A nanobody against phosphoenolpyruvate–glycerone phosphotransferase

The target was phosphoenolpyruvate–glycerone phosphotransferase from Actinomycetes, possibly a single domain of it.

Target sequence: MVGLVLVSHSAGLATEAVALVLGIAGRDPPVAAAGGTDDGRLGTSLDLIEAAVRAVDQGDGVVLVPDLGSSVLTCRLVEEPGRVVVADVPFVEGAIAAAVTAGTGASLADVLAAAEEARAFRKL

Starting nanobody binder, numbered sequentially along the chain: QVQLVESGGGLVQAGGSLRLSCAASGYDVDSYNTGWFRQAPGKEREGVAAMGPGGAWTLYADSVKGRFTISRDKGKNTVYLQMDSLKPEDTATYYCAAYVKLRGEPWTTHWGQGTQVTVSS

Computed backbone of the complex, before any changes:
Amino acid sequence: MVGLVLVSHSAGLATEAVALVLGIAGRDPPVAAAGGTDDGRLGTSLDLIEAAVRAVDQGDGVVLVPDLGSSVLTCRLVEEPGRVVVADVPFVEGAIAAAVTAGTGASLADVLAAAEEARAFRKL
Amino acid sequence: QVQLVESGGGLVQAGGSLRLSCAASGYDVDSYNTGWFRQAPGKEREGVAAMGPGGAWTLYADSVKGRFTISRDKGKNTVYLQMDSLKPEDTATYYCAAYVKLRGEPWTTHWGQGTQVTVSS
Repeated sequence: MVGLVLVSHSAGLATEAVALVLGIAGRDPPVAAAGGTDDGRLGTSLDLIEAAVRAVDQGDGVVLVPDLGSSVLTCRLVEEPGRVVVADVPFVEGAIAAAVTAGTGASLADVLAAAEEARAFRKL
Repeated sequence: QVQLVESGGGLVQAGGSLRLSCAASGYDVDSYNTGWFRQAPGKEREGVAAMGPGGAWTLYADSVKGRFTISRDKGKNTVYLQMDSLKPEDTATYYCAAYVKLRGEPWTTHWGQGTQVTVSS
């Protein structure tokens, strides 16, 4: 399955986002949190993101889903073209779409495309 | 044995400019992602600018867009951060980082030691 890493400045937000996504996705796709700094403060950690990518990588690729634009910069440093890619999508809606699609055994390209559809989602 | 060495920091007046250098050894800077980060006292380290292999893409934090420019020199194996219109809020230790795969090793993040930038009002 394609793996997902949910990246946030907040460790608590990243952890709860993973729990929400796995609760909805149903197929138990590989999803991990990378939130906060190494010592749990507000921020991002390249080392935590790198470790989360390794934890979810099953050989079918990994999608990184950042919560904010400042998290995108850190995520792009660990991109590997065609294998580890950043999805520039809404954090929750994009992560859910990616996880549901990953759970079907879909390709990295299809998981990323599903996440990108969330850009058009509205609540009202 | 990847090594990153930052230089070019210093004291500058607000509105001034500095150019930081990140001299890389043990790998080709043009083959991997490079980023600049900064950390002010009592704050978290934050991403400032990043560049893909061969300069294929660049990204900036919103707080520095239009003022900072990341670039590289292949011949010197060096990545630069040009910082213009500097503000007191830009005062921090600046670090470069690269995400590198050496033969027979996993992808690994490497950090420089940092260079201090101080912007006085």

No experimental measurements were used, and all structures and binding effects are computational predictions.

The first variant had lysine in place of the binder's Leu59, a CDR2 residue that packed against the target's Leu73 and Arg76. In simulations of the complex, it was predicted to bind less favorably than the starting design, which remained the working design. No reliable pose emerged, but a positive charge probably suited neither the leucine nor the arginine.

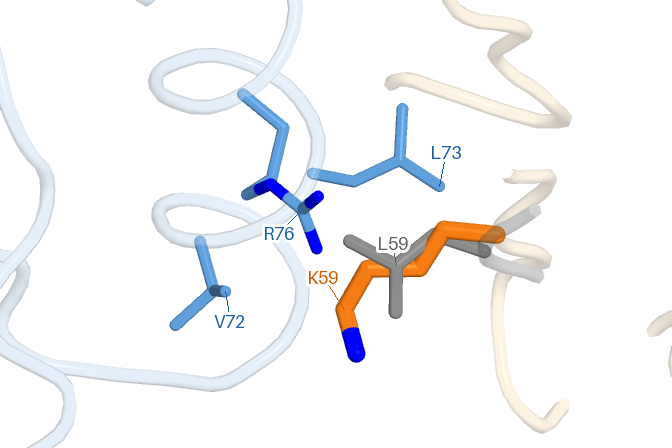
Lysine in place of Leu59 near the target's Val72, Leu73 and Arg76, with the old side chain gray, the new one orange and target residues blue. In every panel, a dashed line is a polar contact in that particular model; the text follows the consensus of the predictions, so the two can differ.

Leucine in place of Gly35 in CDR1 was paired with alanine in place of Trp107 in CDR3. The glycine grazed the target's Leu77, while the tryptophan packed against its Glu80 and hydrogen-bonded to it. Applied to the working design, the pair was predicted to disfavor binding. The pose was uncertain, and either added bulk or the missing indole ring could have been responsible.

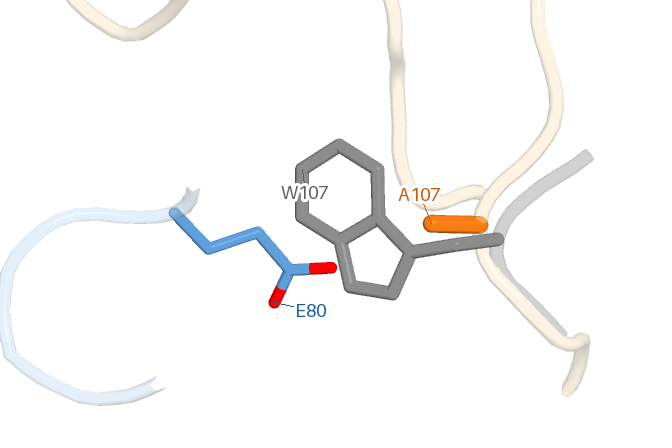
Alanine in place of Trp107, with the target's Glu80.

Another variant carried tryptophan in place of Pro53, a CDR2 residue without a steady target contact. Once this substitution was made, the binder was expected to grip more loosely than the working design. It had no dependable pose, and the contacts did not explain the loss.

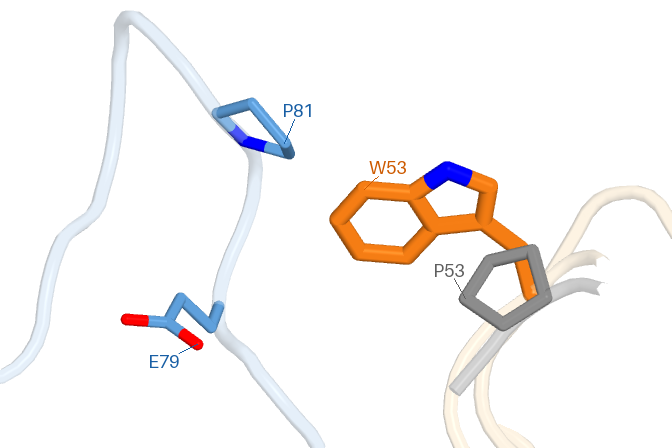
Tryptophan in place of Pro53, with the target's Glu79 and Pro81.

In CDR3, phenylalanine in place of Tyr99 came with serine in place of Thr108. The tyrosine lay against the target's Glu50, Leu77 and Val78, and the threonine only brushed Glu50. Together the substitutions hurt predicted binding and left the pose unresolved. The tyrosine hydroxyl may have suited the acidic surroundings better than a bare ring, though neither change was isolated.

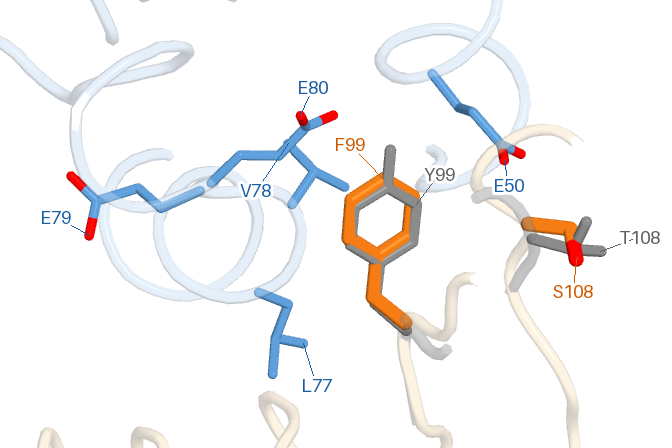
Phenylalanine in place of Tyr99 and serine in place of Thr108, with the target's Glu50 and Leu77 through Glu80.

Leucine in place of Gly35, the residue that grazed the target's Leu77, was then tried alone. Set against the working design, its computed binding was far inferior. No trustworthy pose was obtained, but the glycine probably left room for the target's helix that a leucine would have filled.

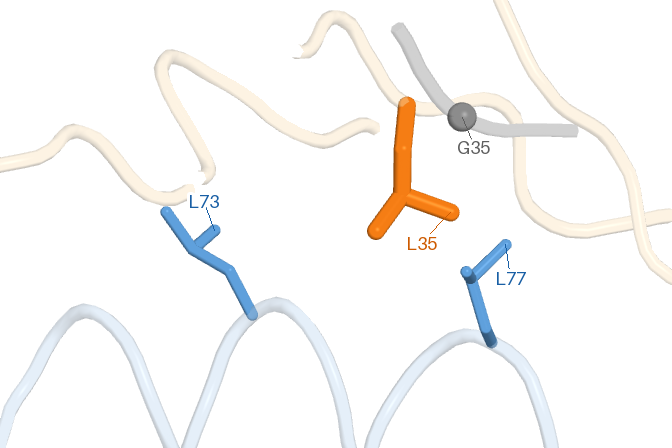
Leucine in place of Gly35, with the target's Leu73 and Leu77.

The same leucine in place of Gly35 was combined with tyrosine in place of Trp57, a CDR2 residue resting on the target's Arg76. In simulations, this variant was predicted to bind far less favorably than the working design and lacked a convincing pose. Since the leucine alone did comparable harm, little could be inferred about the tyrosine.

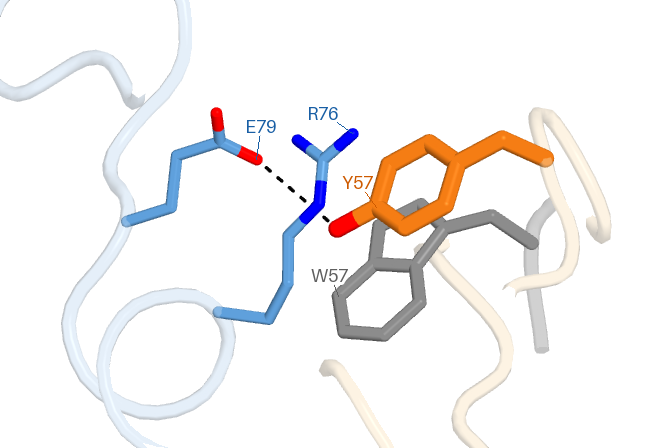
Tyrosine in place of Trp57, with the target's Arg76 and Glu79.

Arginine in place of Tyr99 changed the side chain lying against the target's Glu50, Leu77 and Val78. The substitution was predicted to favor binding, and the variant became the working design. Arg99 formed salt bridges with the target's Glu50 and Glu80, leaned on Val78 and hydrogen-bonded to its backbone. Elsewhere, the binder's Trp107 gained contact with the target's Pro81, while its Phe37 and Ala50 lost contact with the target's Leu46 and Leu77, respectively. Placing a positive charge between two carboxylates probably outweighed the lost packing.

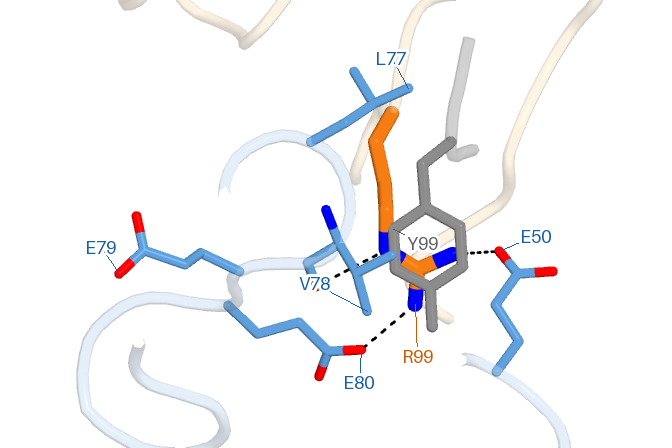
Arginine in place of Tyr99, with the target's Glu50 and Leu77 through Glu80.

Next came valine in place of Thr109, a CDR3 residue hydrogen-bonded to the target's Glu50. With this change, the binder was expected to grip about as tightly as the working design, which was retained. Val109 sat against the target's Leu46 and Glu50, apparently trading a hydrogen bond for nonpolar contact of similar worth.

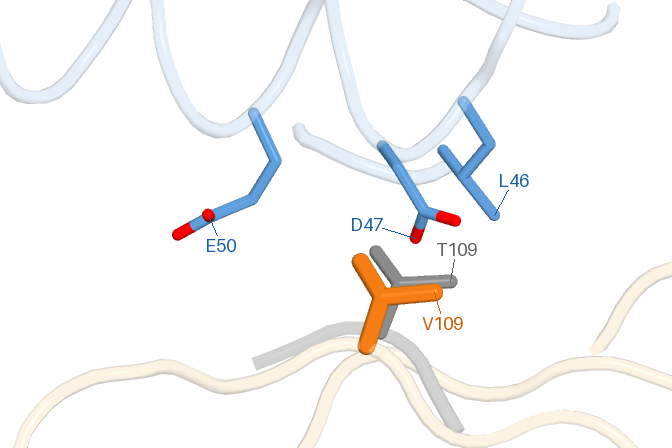
Valine in place of Thr109, with the old binder laid onto the new pose beside the target's Leu46, Asp47 and Glu50.

Leucine in place of Asn33 in CDR1 accompanied glutamate in place of Arg99. The asparagine hydrogen-bonded to the backbone of the target's Arg76 and touched its Leu77, while the arginine bridged its Glu50 and Glu80. The combination badly hurt predicted binding, and no credible pose remained. Leucine could not supply the side-chain hydrogen bond, and glutamate was probably repelled by the two acids, but their shares were unknown.

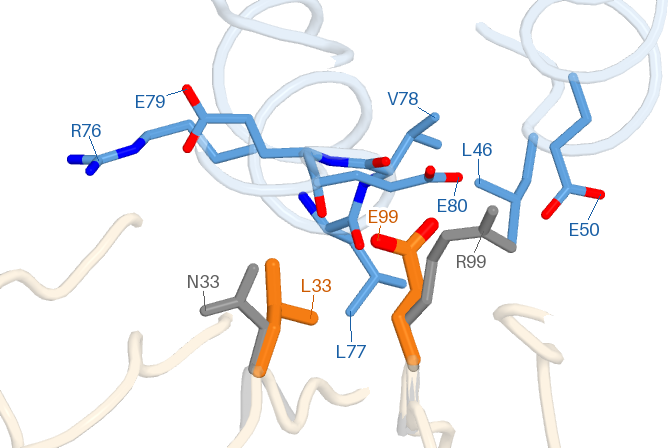
Glutamate in place of Arg99 and leucine in place of Asn33, laid onto the earlier pose near the target's Glu50, Arg76, Leu77 and Glu80.

A further variant had asparagine in place of Thr34, which skimmed the target's Leu77 from CDR1, and valine in place of the salt-bridging Arg99. Its computed binding was essentially indistinguishable from that of the working design, which stayed unchanged. Asn34 remained marginal, whereas Val99 nestled against the target's Leu46, Leu77 and Val78, and the binder's Phe37 and Ala50 recovered their lost contacts. Hydrophobic packing apparently could compensate for the salt bridges.

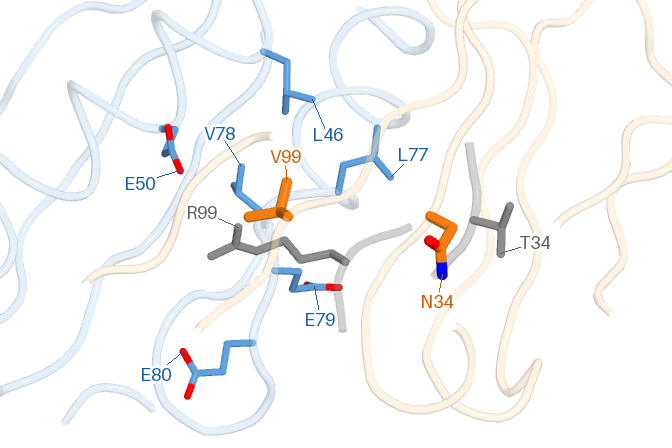
Valine in place of Arg99 and asparagine in place of Thr34, with the target's Leu46, Glu50 and Leu77 through Glu80.

Aspartate in place of Trp57 was joined by histidine in place of Trp107. The first tryptophan rested on the target's Arg76, the second on its Glu80 and Pro81. In simulations, the variant was predicted to bind less favorably than the working design. His107 lay against and hydrogen-bonded to Glu80, but Asp57 made no lasting contact despite the nearby arginine. The broad rings probably offered surface that smaller polar groups could not replace.

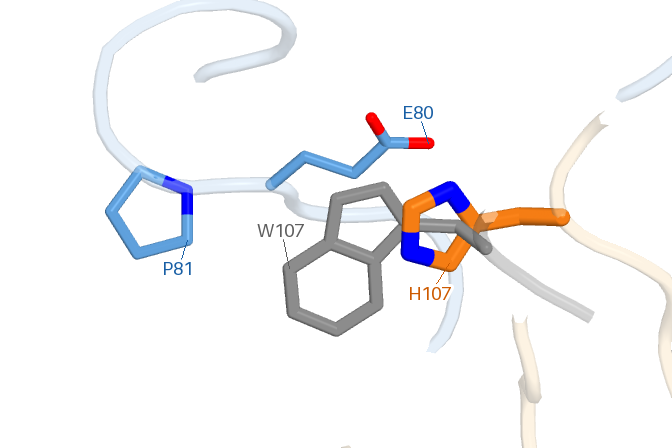
Histidine in place of Trp107, with the target's Glu80 and Pro81.

Aspartate in place of Asn33, the partner of the target's Arg76 backbone, was tested with tyrosine in place of Arg99, the partner of its Glu50 and Glu80. Applied to the working design, these substitutions were predicted to disfavor binding strongly. The pose was unreliable, but the pair removed both a hydrogen-bond donor and a helpful positive charge.

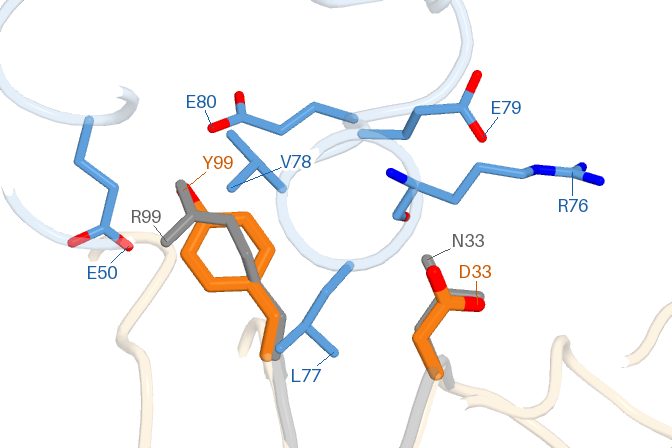
Tyrosine in place of Arg99 and aspartate in place of Asn33, laid onto the earlier pose near the target's Glu50, Arg76, Leu77 and Glu80.

Aspartate in place of Asn33 was also made alone, altering only the residue that met the target's Arg76 backbone and Leu77. The binder was then expected to grip more loosely than the working design, and its placement was uncertain. Aspartate is nearly the same shape as asparagine but cannot donate a hydrogen bond to a backbone carbonyl, a likely cause of the loss.

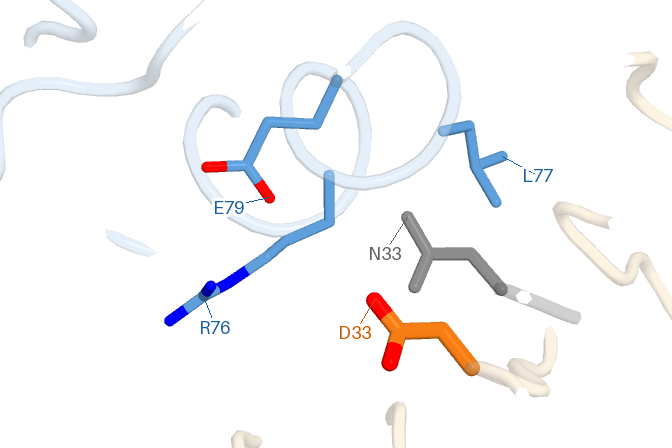
Aspartate in place of Asn33, with the target's Arg76, Leu77 and Glu79.

In CDR2, tryptophan in place of Ala50 enlarged a side chain that abutted the target's Leu73. This severely hurt predicted binding. No firm pose was found, and the likeliest explanation was that a space fitted to a methyl group could not hold an indole.

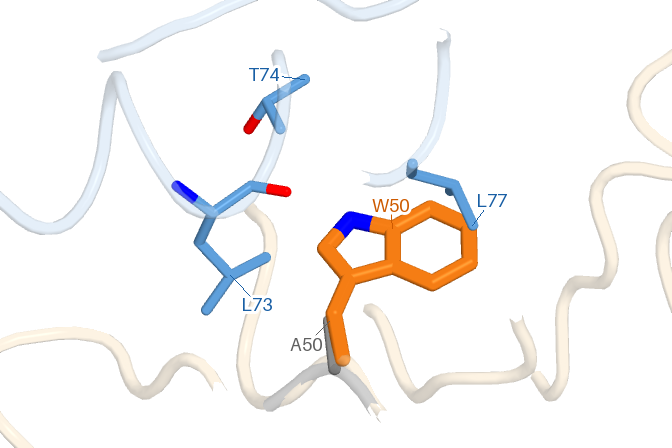
Tryptophan in place of Ala50, laid onto the earlier pose beside the target's Leu73, Thr74 and Leu77.

Lysine in place of Arg99, the bridge between the target's Glu50 and Glu80, was combined with proline in place of Leu102, a CDR3 residue with no stable target contact. Set against the working design, the variant showed far superior computed binding and replaced it. Lys99 kept both salt bridges and the hydrogen bond to the target's Val78 backbone, and now rested against Glu80, while Pro102 made no steady contact. Lysine may have fitted better, or proline may have stiffened the loop, but the contacts alone did not explain so large a gain.

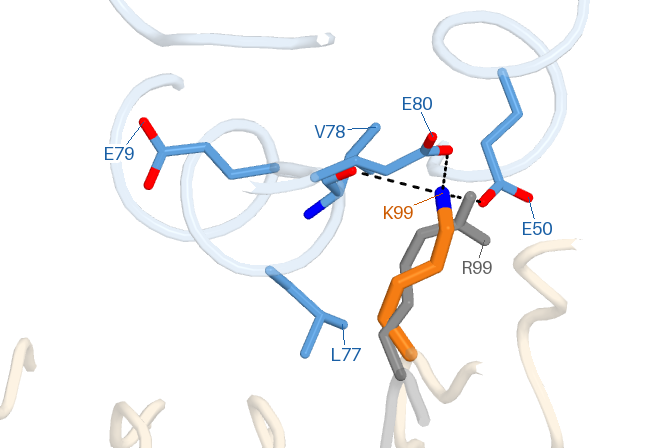
Lysine in place of Arg99, with the target's Glu50 and Leu77 through Glu80.

Threonine in place of Gly35 was paired with asparagine in place of Thr109. The glycine grazed the target's Leu77, and Thr109 now packed against its Leu46 as well as hydrogen-bonding to its Glu50. In simulations, the variant was predicted to bind far less favorably than the working design. Asn109 kept the hydrogen bond but lost the packing, and Thr35 made only glancing contacts. The binder's Asn33 also lost its hold on the target's Leu77, and its Ala50 on the target's Leu73, perhaps because bulk at position 35 displaced the helix.

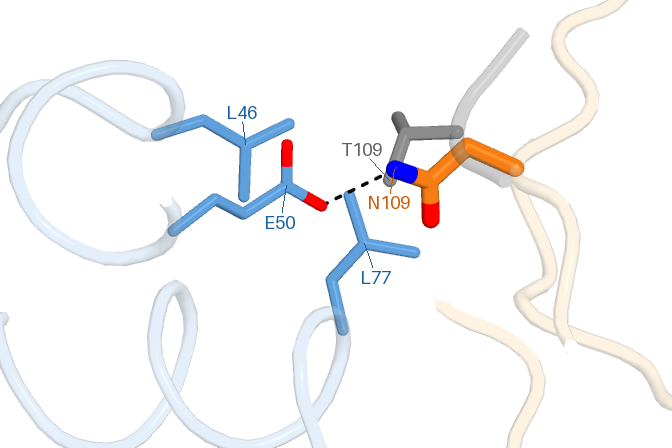
Asparagine in place of Thr109, with the target's Leu46, Glu50 and Leu77.

Tyrosine in place of Asn33 came with glutamate in place of Lys99. The asparagine hydrogen-bonded to the backbone of the target's Arg76 and Leu77, and the lysine paired with its Glu50 and Glu80. The two changes were predicted to disfavor binding strongly and gave no dependable pose. Charge repulsion was again plausible, as was crowding by the ring.

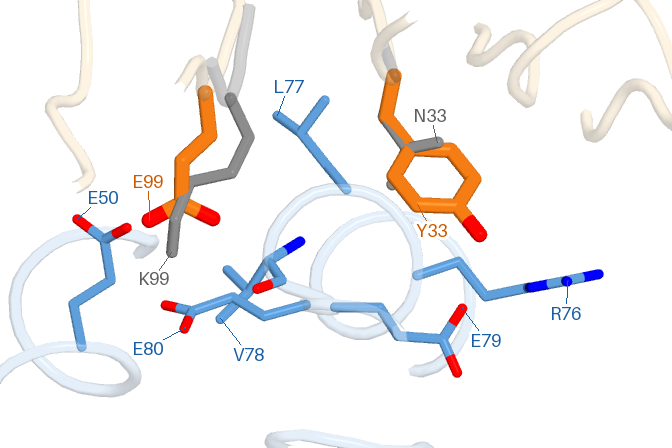
Glutamate in place of Lys99 and tyrosine in place of Asn33, laid onto the earlier pose near the target's Glu50, Arg76, Leu77 and Glu80.

Tryptophan in place of Pro53, which had no steady contact, was revisited together with valine in place of Thr109, which touched the target's Leu46 and Glu50. Once both were made, the binder was expected to grip more tightly than the working design, and both were kept. Val109 lay against those same two residues, while Trp53 made no persistent contact. The binder's Trp111 gained a hydrogen bond to the target's Asp47, and its Ala50 regained contact with the target's Leu77. Since the tryptophan alone had been unfavorable and the valine neutral in earlier designs, the benefit probably depended on the combination or on the intervening substitutions.

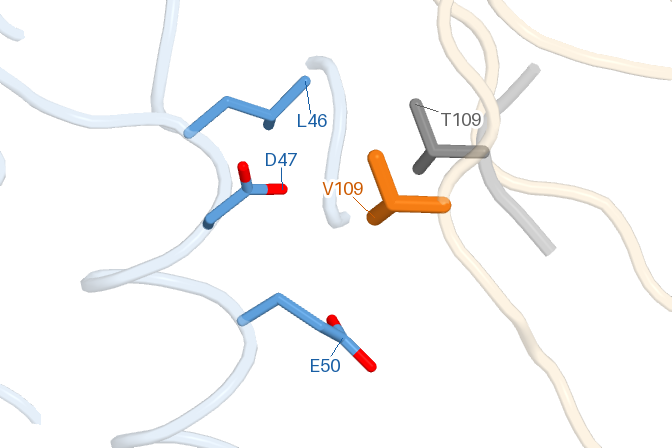
Valine in place of Thr109, with the target's Leu46, Asp47 and Glu50.

This last variant was the best overall, with a confidently modelled interface and far better predicted binding than the start. It differed from the starting design by Trp53, Lys99, Pro102 and Val109.

Final sequence: QVQLVESGGGLVQAGGSLRLSCAASGYDVDSYNTGWFRQAPGKEREGVAAMGWGGAWTLYADSVKGRFTISRDKGKNTVYLQMDSLKPEDTATYYCAAKVKPRGEPWTVHWGQGTQVTVSS

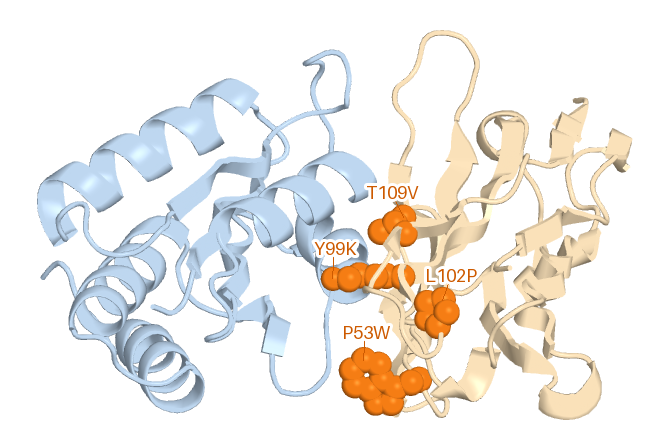
The final complex, with the target pale blue, the binder pale orange and side chains that differ from the start shown as orange spheres.

Overall, the predictions favored a binder that covered the target's helical Leu46, Leu73 and Leu77 with nonpolar side chains, here Phe37, Ala50, Leu59, Val109 and Trp111. They favored a positive charge at binder position 99, between the target's Glu50 and Glu80, although valine there was tolerated in one pairing. They also favored asparagine at binder position 33 to bond with the target's backbone, and tryptophans at 57 and 107 against the target's Arg76 and Glu80, respectively. The changes to avoid were added bulk at binder positions 35 and 50, lysine at 59, aspartate at 33 and, judging from paired substitutions, glutamate at 99.